The target was a DUF4265 domain-containing protein from the Micromonosporaceae, and the sequence used may represent just one domain of it. Its site combined largely hydrophobic and aromatic side chains on strands with neighboring loops and a short stretch of helix.

The target sequence was: MTEPTYVVHSEPAGWPAPLRKAYVSVEHKLPGHVEELWLSDLGEGLARIVCVPFWTDGLARHDVVALDPAGGPIRVHERSGHRVLRVLFTPTAPTGLTEALVPVAEFDGIPHEHWGDRFIVFDIAPSTDPQGLVYSLDKLKAEGHLFWEWGD

The starting design, a 64-residue minibinder, was: QEVREELEELLENIEEMSIEEILRRLRKILAAAAKSGDSASLFSLFARINIALRERQRRARRRR

Predicted structure:
Amino acid sequence: MTEPTYVVHSEPAGWPAPLRKAYVSVEHKLPGHVEELWLSDLGEGLARIVCVPFWTDGLARHDVVALDPAGGPIRVHERSGHRVLRVLFTPTAPTGLTEALVPVAEFDGIPHEHWGDRFIVFDIAPSTDPQGLVYSLDKLKAEGHLFWEWGD
Amino acid sequence: QEVREELEELLENIEEMSIEEILRRLRKILAAAAKSGDSASLFSLFARINIALRERQRRARRRR
Repeated sequence: MTEPTYVVHSEPAGWPAPLRKAYVSVEHKLPGHVEELWLSDLGEGLARIVCVPFWTDGLARHDVVALDPAGGPIRVHERSGHRVLRVLFTPTAPTGLTEALVPVAEFDGIPHEHWGDRFIVFDIAPSTDPQGLVYSLDKLKAEGHLFWEWGD
Repeated sequence: QEVREELEELLENIEEMSIEEILRRLRKILAAAAKSGDSASLFSLFARINIALRERQRRARRRR
């Protein structure tokens, strides 16, 4: 039996230590893969997602999840209203485009995480208008450099 | 649908193809996907291709 490949996040800063991890299968998107999510404990079997999910559908940063005492799957307790915007650069895209996109998001205060050099996720708060970022993404998509989608 | 099938075939054969041939085929597939306008359903397939290409590149550099 082959061990899974883990999709991992850098440990988020600015949360009370220690953080814990949850593991979610993303098999039907990436065969053999499991995503490792960072959680901040809220007590009473609840935790907050404190990373920006890469491949896990239907979860976003700041969502509150219920932990299973028996070690089974986490489940959504309360949605934060945040959405994940996924961006995948094509293999033929110029290598500097990921760095060019980040300042556009940072101008609007939109946090991001990278998975490798061709995949970015953006954390879209419910109060944030992503129109500037989406405009830039649609231009690059029209040039054949990337695809983007919502993660919910 | 033809675009999806071509990507799946590319992914099945990707370890046996030269990088130049892979990129040439991808350029044709991307042009076809742009015409159809249905690129969002192909997201995970392109991600799997990106992973495979990165793994080949890492292996090639190690053997140098």

Every structure and outcome here reflects how a predictive model saw the interface, and none was measured in a laboratory.

The binder initially met the site with its second and third helices. The third lay across the target's strand residues Leu88, Trp115 and Phe147 and reached a target loop carrying Lys29, Leu30 and Pro31. The second rested by Thr90 and Pro91 in another target loop. Each mutant was built on, and compared with, the working design, meaning the best one found up to that point. Mutated positions always belong to the binder.

The first mutant changed Arg54 to Glu on the third helix, where the arginine only grazed the target's Gly116. The calculation was indifferent, and the starting design stayed in place. The glutamate found no lasting partner, although the binder's Leu23 picked up the target's Thr92. Reversing a charge so loosely engaged probably cost little.

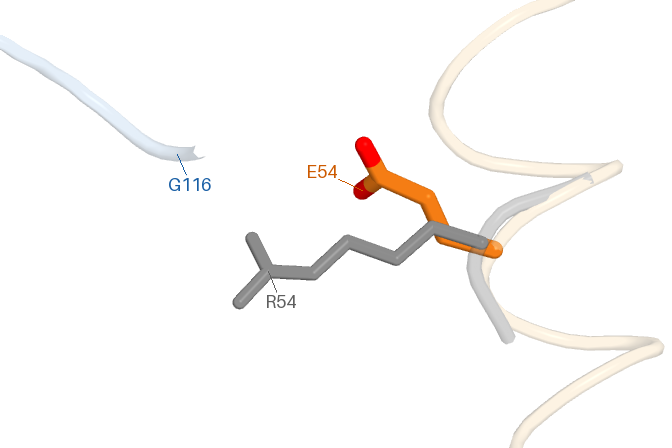
Arg54 to Glu beside the target's Gly116, with the old side chain in gray, the new one in orange and target residues in blue. In every panel, a dashed line is a polar contact in that particular model; some don't hold up in repeat predictions, and the text doesn't count them.

Ser36 to Asp altered the loop between the second and third helices, where the serine had no stable contact with the target. This mutant was neither favored nor disfavored, and it was set aside. The aspartate also stayed clear of the target, which suggested that a charge had little to act on there.

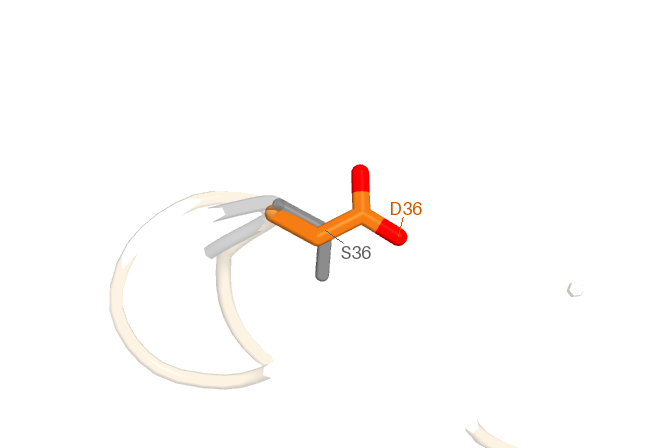
Ser36 to Asp, with no target residue near enough to be drawn.

Ile51 to Val trimmed one carbon from a third-helix side chain that lay against the target's Leu30 and Trp115. The calculation favored it, and it became the working design. The valine kept Trp115 but let go of the target's Leu30, while the binder's Phe46 gained the target's Thr90 and Pro91. A smaller hydrophobic group may have let the helix settle more closely along the site.

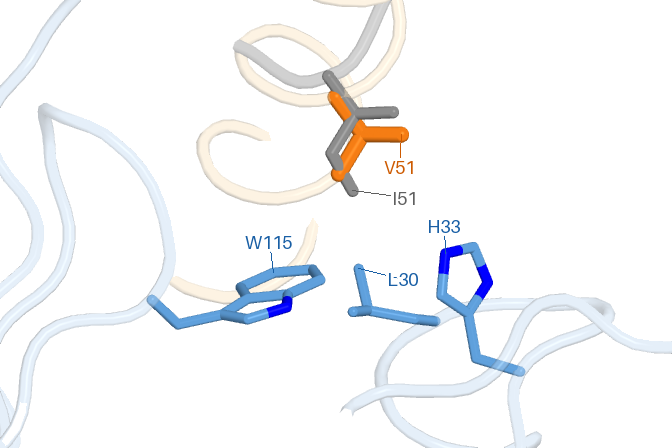
Ile51 to Val with the target's Leu30, His33 and Trp115.

The next mutant paired Phe46 to Leu with Ile49 to Phe, both on the third helix. Phe46 had rested on the target's Thr90, Pro91 and Phe147, while Ile49 only brushed Pro91. The calculation found little difference, and neither mutation was kept. Leu46 touched the target's Leu88, Thr90 and Phe147, Phe49 took over Pro91, and the binder's Arg48 gained the target's Leu30. The pair seemed to redistribute the hydrophobic packing without improving it.

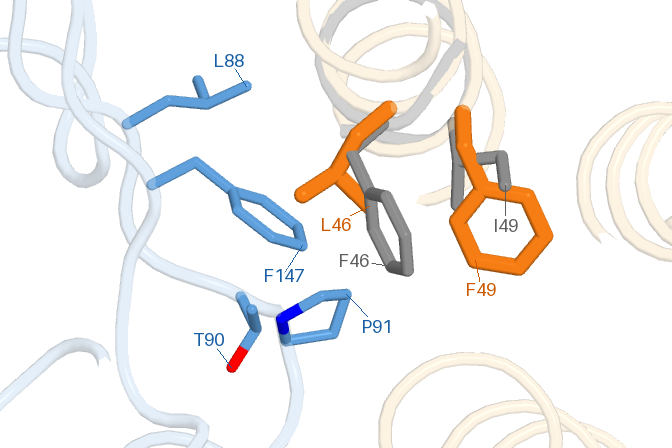
Phe46 to Leu and Ile49 to Phe with the target's Leu88, Thr90, Pro91 and Phe147.

Leu30 to Gly, on the binder's second helix, came together with Gln57 to Glu on the third. The leucine had leaned on the target's Thr90 and Phe147, whereas the glutamine had no regular partner. This mutant was favored by the calculation, and both mutations entered the working design. Neither new residue held a contact. Elsewhere, the binder's Val51 reached the target's Leu30 and its Arg54 reached Trp115, while its Ser39 left the target's Phe147. Removing the leucine's bulk may have allowed the binder to reseat, but neither mutation was tested alone, so the credit could not be assigned.

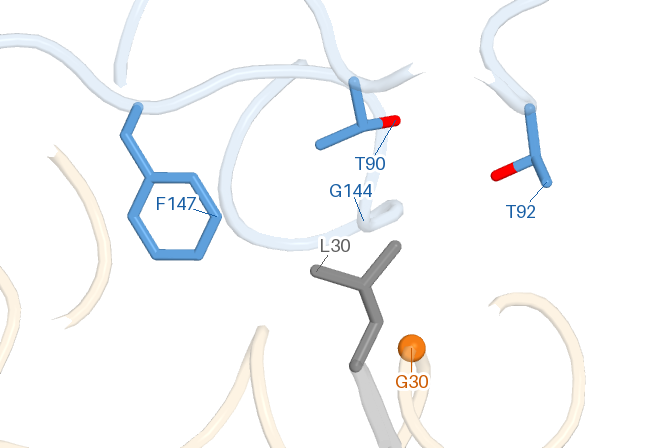
Leu30 to Gly in the binder, with the target's Thr90, Thr92, Gly144 and Phe147.

Arg27 to Asp replaced a second-helix residue that lay against the target's Thr92. The calculation disfavored the change, and the arginine stayed. The aspartate hardly reached Thr92, and the binder's Leu23 lost the target's Pro91. Arginine's long side chain probably spanned a gap that aspartate could not, though the reversed charge may also have mattered.

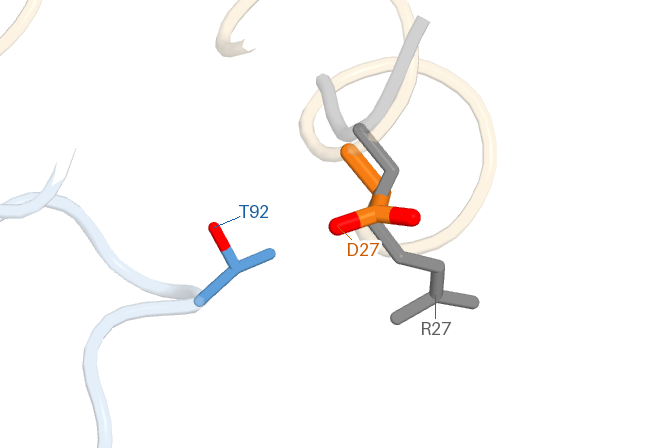
Arg27 to Asp beside the target's Thr92.

Phe43 to Ala removed a ring from the third helix that had nestled among the target's Trp55, Arg86, Leu88, Phe119, Phe147, Trp148 and Glu149. This mutant was strongly disfavored and was dropped. The model could no longer place the binder with confidence, so no new contacts could be read. A methyl group presumably left most of this largely hydrophobic pocket empty.

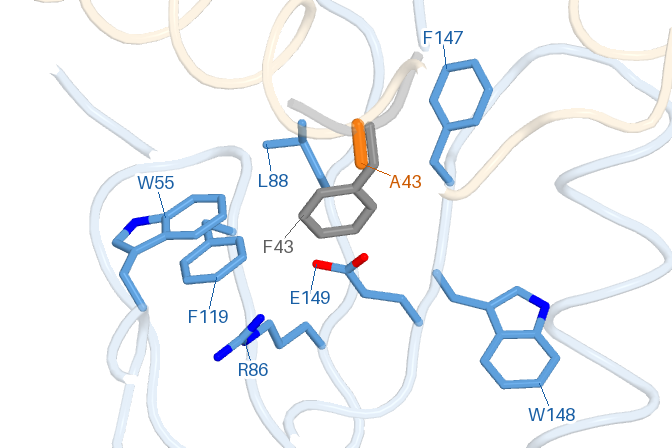
Phe43 to Ala among the target's Trp55, Arg86, Leu88, Phe119, Phe147, Trp148 and Glu149.

Phe43 to Trp put a larger aromatic side chain in place of the ring filling that same target pocket. The calculation disfavored it heavily, and phenylalanine remained. No reliable binding arrangement emerged. Taken with the alanine result, this suggested a pocket selective for size and shape, with too little room for tryptophan's fused rings.

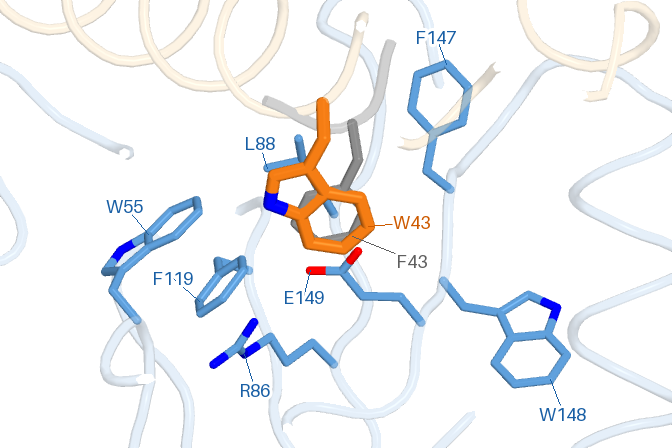
Phe43 to Trp within the target pocket that includes Trp55, Leu88, Phe119 and Phe147.

Near the start of the third helix, Ser39 to Tyr replaced a residue that was hydrogen-bonded to the target's Lys141. The mutant was disfavored and went no further. The tyrosine lay on the target's Phe147 without making that bond, and the binder's Val51 and Arg54 lost the target's Leu30 and Trp115, respectively. Added bulk at one end of the helix may have loosened the other end.

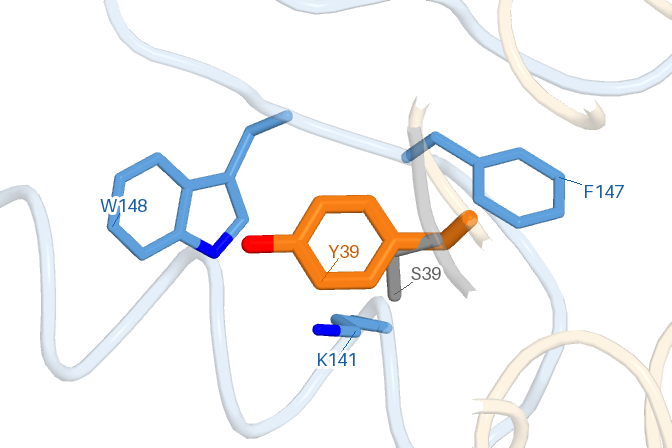
Ser39 to Tyr with the target's Lys141, Phe147 and Trp148.

Phe46 to Tyr added a hydroxyl to the third-helix ring that sat on the target's Thr90, Pro91 and Phe147. Favored by the calculation, this mutant became the working design. The tyrosine kept the same partners and showed no new hydrogen bond, so the contacts did not explain the gain. One possibility was that a polar tip suited a partly exposed position while the ring preserved the packing.

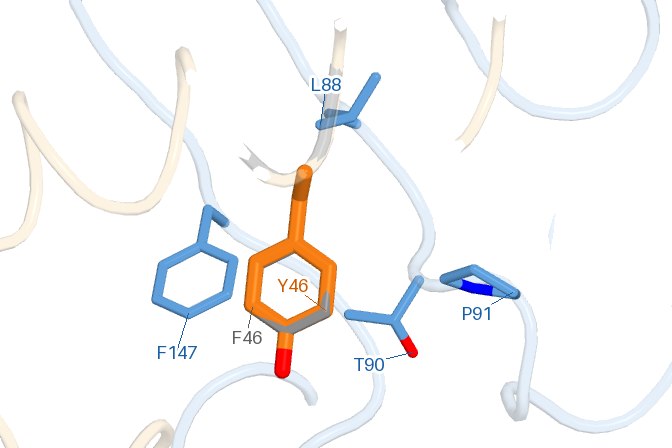
Phe46 to Tyr with the target's Leu88, Thr90, Pro91 and Phe147.

Another mutant combined Leu26 to Ile on the second helix with Arg48 to Val on the third. The leucine had touched the target's Pro91, and the arginine its Pro31. The pair was disfavored by a wide margin and discarded. The calculation gave no trustworthy placement for the binder. Both new side chains branch at the beta carbon, which tends to suit helices less well, and valine lacks arginine's reach. Either mutation, or both, could have been responsible.

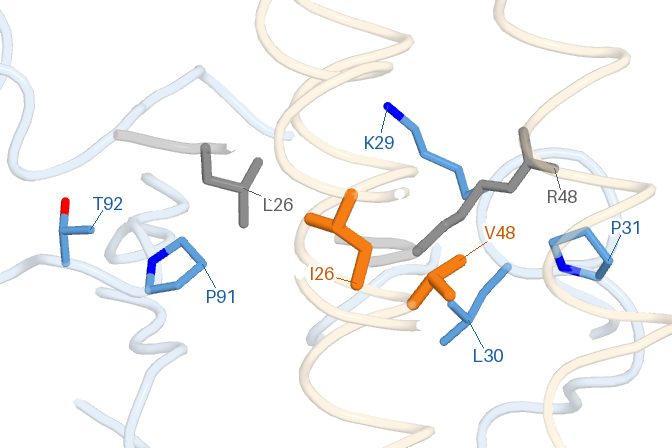
Arg48 to Val and Leu26 to Ile with the target's Lys29, Leu30, Pro31, Pro91 and Thr92.

Leu23 to Thr changed a second-helix residue that rested on the target's Pro91. The calculation strongly disfavored this mutant, so the leucine was retained. The threonine had left Pro91 and only skimmed the target's Thr92. A shorter, more polar side chain was probably a poor cover for the nonpolar proline ring, and it may also have weakened packing within the binder.

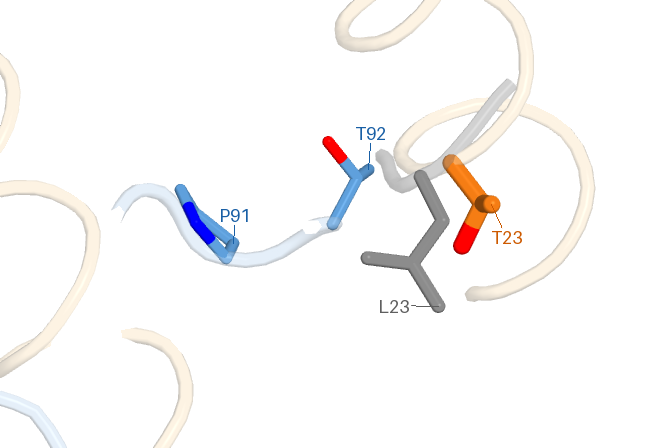
Leu23 to Thr beside the target's Pro91 and Thr92.

Phe43 to Asn was then combined with Arg54 to Gly. The phenylalanine had occupied the target's aromatic pocket, and the arginine lay on its Trp115. This mutant was sharply disfavored, and neither mutation survived. Asn43 hydrogen-bonded to the target's Glu149 and still touched Phe147, but abandoned the rest of the pocket. Gly54 held no contact, and the binder's Ala47 and Val51 lost the target's Leu88 and Leu30, respectively. The hydrogen bond apparently could not make up for the lost packing, though a helix-loosening glycine may have shared the blame.

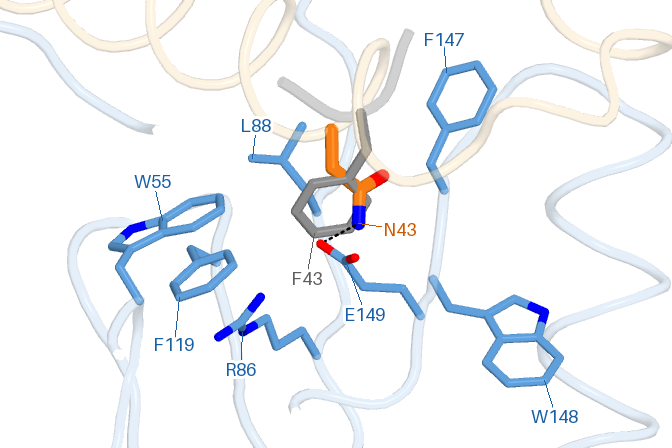
Phe43 to Asn among target residues including Trp55, Leu88, Phe147 and Glu149.

Asp38 to Pro fell in the loop just before the third helix, where the aspartate had no consistent target contact. The calculation disfavored it severely, and it was not adopted. The proline made only glancing contact with the target's Lys141, and the binder's Arg54 lost the target's Trp115. Those changes hardly accounted for so large an effect. Aspartate often caps the start of a helix, and proline restricts the backbone, so the cause may have lain in the binder's own shape.

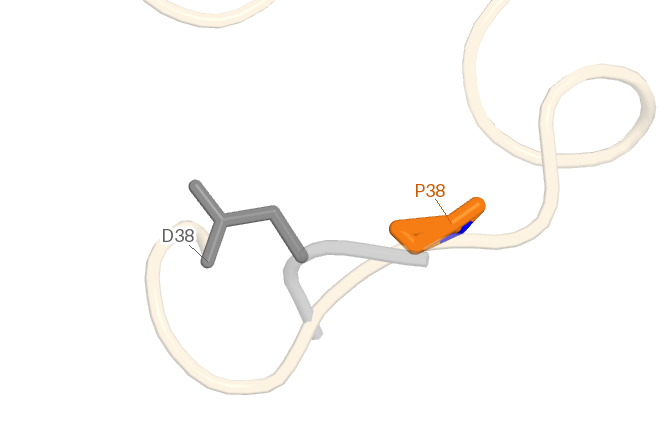
Asp38 to Pro, with no target residue within drawing range.

Ala31 to Lys introduced a long, charged side chain at a second-helix position that did not engage the target. The calculation showed no real preference, and alanine stayed. The lysine likewise found no partner on the target and probably pointed into solvent.

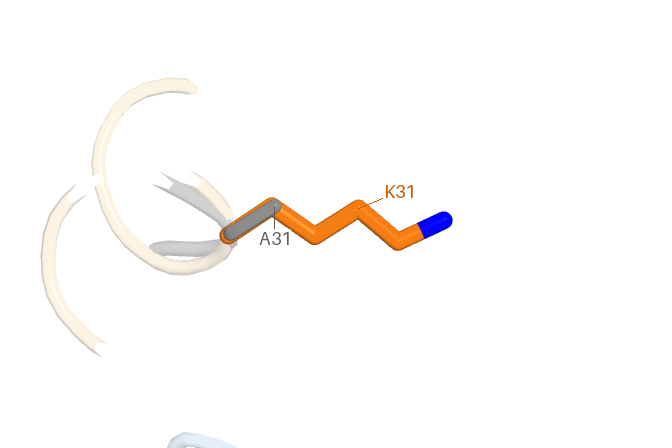
Ala31 to Lys, with no target residue close enough to show.

Arg27 to Asp was tried again, now with Tyr46 in the binder and the arginine still lying against the target's Thr92. Once more it was disfavored and left out. The aspartate scarcely met Thr92, and this time the contact lost elsewhere was between the binder's Arg54 and the target's Trp115. The weakened contact with Thr92 was common to both attempts, making it the likelier cause.

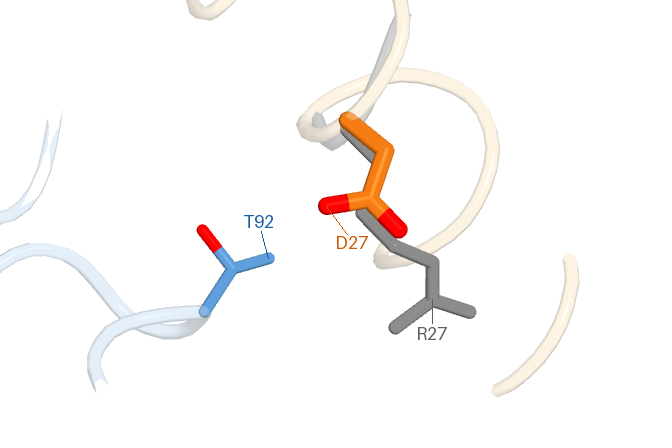
Arg27 to Asp next to the target's Thr92.

Leu23 to Ser returned to the leucine that covered the target's Pro91. The mutant was strongly disfavored by the calculation and was rejected. No dependable arrangement of the complex was found. As with threonine, a small polar group seemed unable to stand in for a longer hydrophobic one.

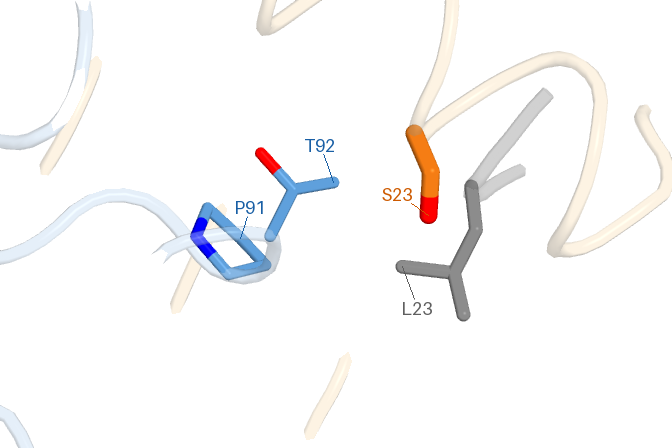
Leu23 to Ser beside the target's Pro91 and Thr92.

Asn50 to Leu replaced a third-helix residue that hydrogen-bonded to the backbone of the target's Phe89 and touched its Pro91. The calculation disfavored this by a large margin, and the asparagine was kept. The leucine lay instead on the target's Leu88 and Arg118. The binder's Ala33 and Ala34 moved onto the target's Phe147, with Ala34 also reaching Gly144, while the binder's Leu42, Ala47 and Leu53 lost the target's Phe147, Leu88 and Pro91, respectively. Leucine's side chain cannot form hydrogen bonds, and the widespread shift suggested that the bond had held the helix in register.

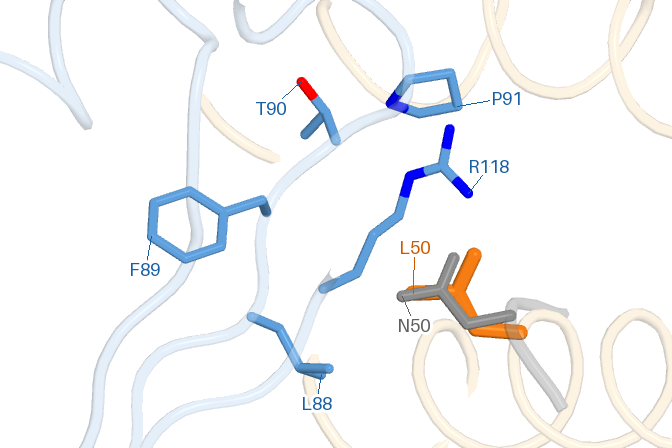
Asn50 to Leu with the target's Leu88, Phe89, Thr90, Pro91 and Arg118.

Phe43 to Glu was paired with Tyr46 to Val, replacing both the ring in the target's pocket and the ring on its Thr90, Pro91 and Phe147. This mutant was heavily disfavored, leaving the working design unchanged. The model could not settle on a position for the binder. Burying a carboxylate among hydrophobic residues and near the target's Glu149 would likely be costly, though the valine's share could not be separated out.

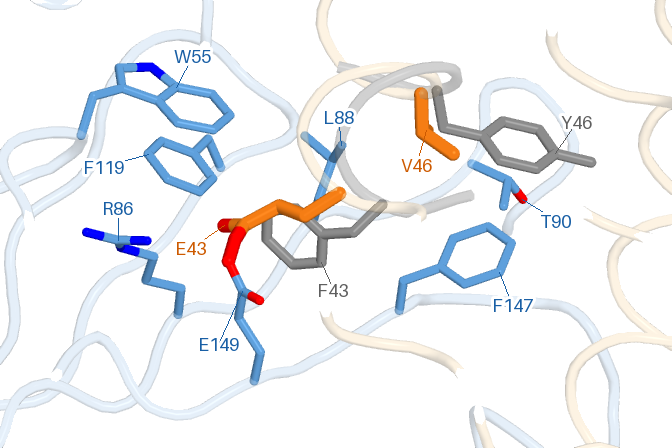
Phe43 to Glu and Tyr46 to Val with the target's Trp55, Arg86, Leu88, Thr90, Phe119, Phe147 and Glu149.

The best design overall carried Leu30 to Gly, Phe46 to Tyr, Ile51 to Val and Gln57 to Glu. The calculation favored it strongly over the start and predicted its interface with confidence.

Its sequence was: QEVREELEELLENIEEMSIEEILRRLRKIGAAAAKSGDSASLFSLYARINVALRERERRARRRR

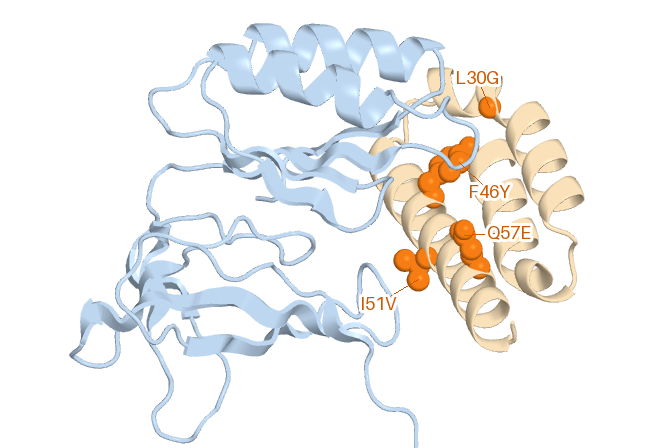
The whole final complex, with the target in pale blue, the binder in pale orange and side chains that differ from the start as orange spheres.

The predictions favored a binder with phenylalanine at position 43, filling the target pocket around Trp55, Leu88, Phe119 and Phe147, and asparagine at 50, bonded to the backbone of the target's Phe89. Over the target's loop from Thr90 to Thr92, they preferred tyrosine at 46, leucine at 23 and the long arginine at 27, with the binder's Leu26 and Leu53 also covering Pro91. Modest side chains suited the two ends of the contact, with serine at 39 bonded to the target's Lys141 and valine at 51 against its Leu30 and Trp115. Glycine at 30 and glutamate at 57 were supported only as a pair, while positions 31 and 36 tolerated the charges tried.

The changes to avoid, by the same predictions, were a smaller, larger or polar residue at 43, leucine at 50, small polar residues at 23, aspartate at 27, a bulky ring at 39, proline at 38, and isoleucine at 26 combined with valine at 48.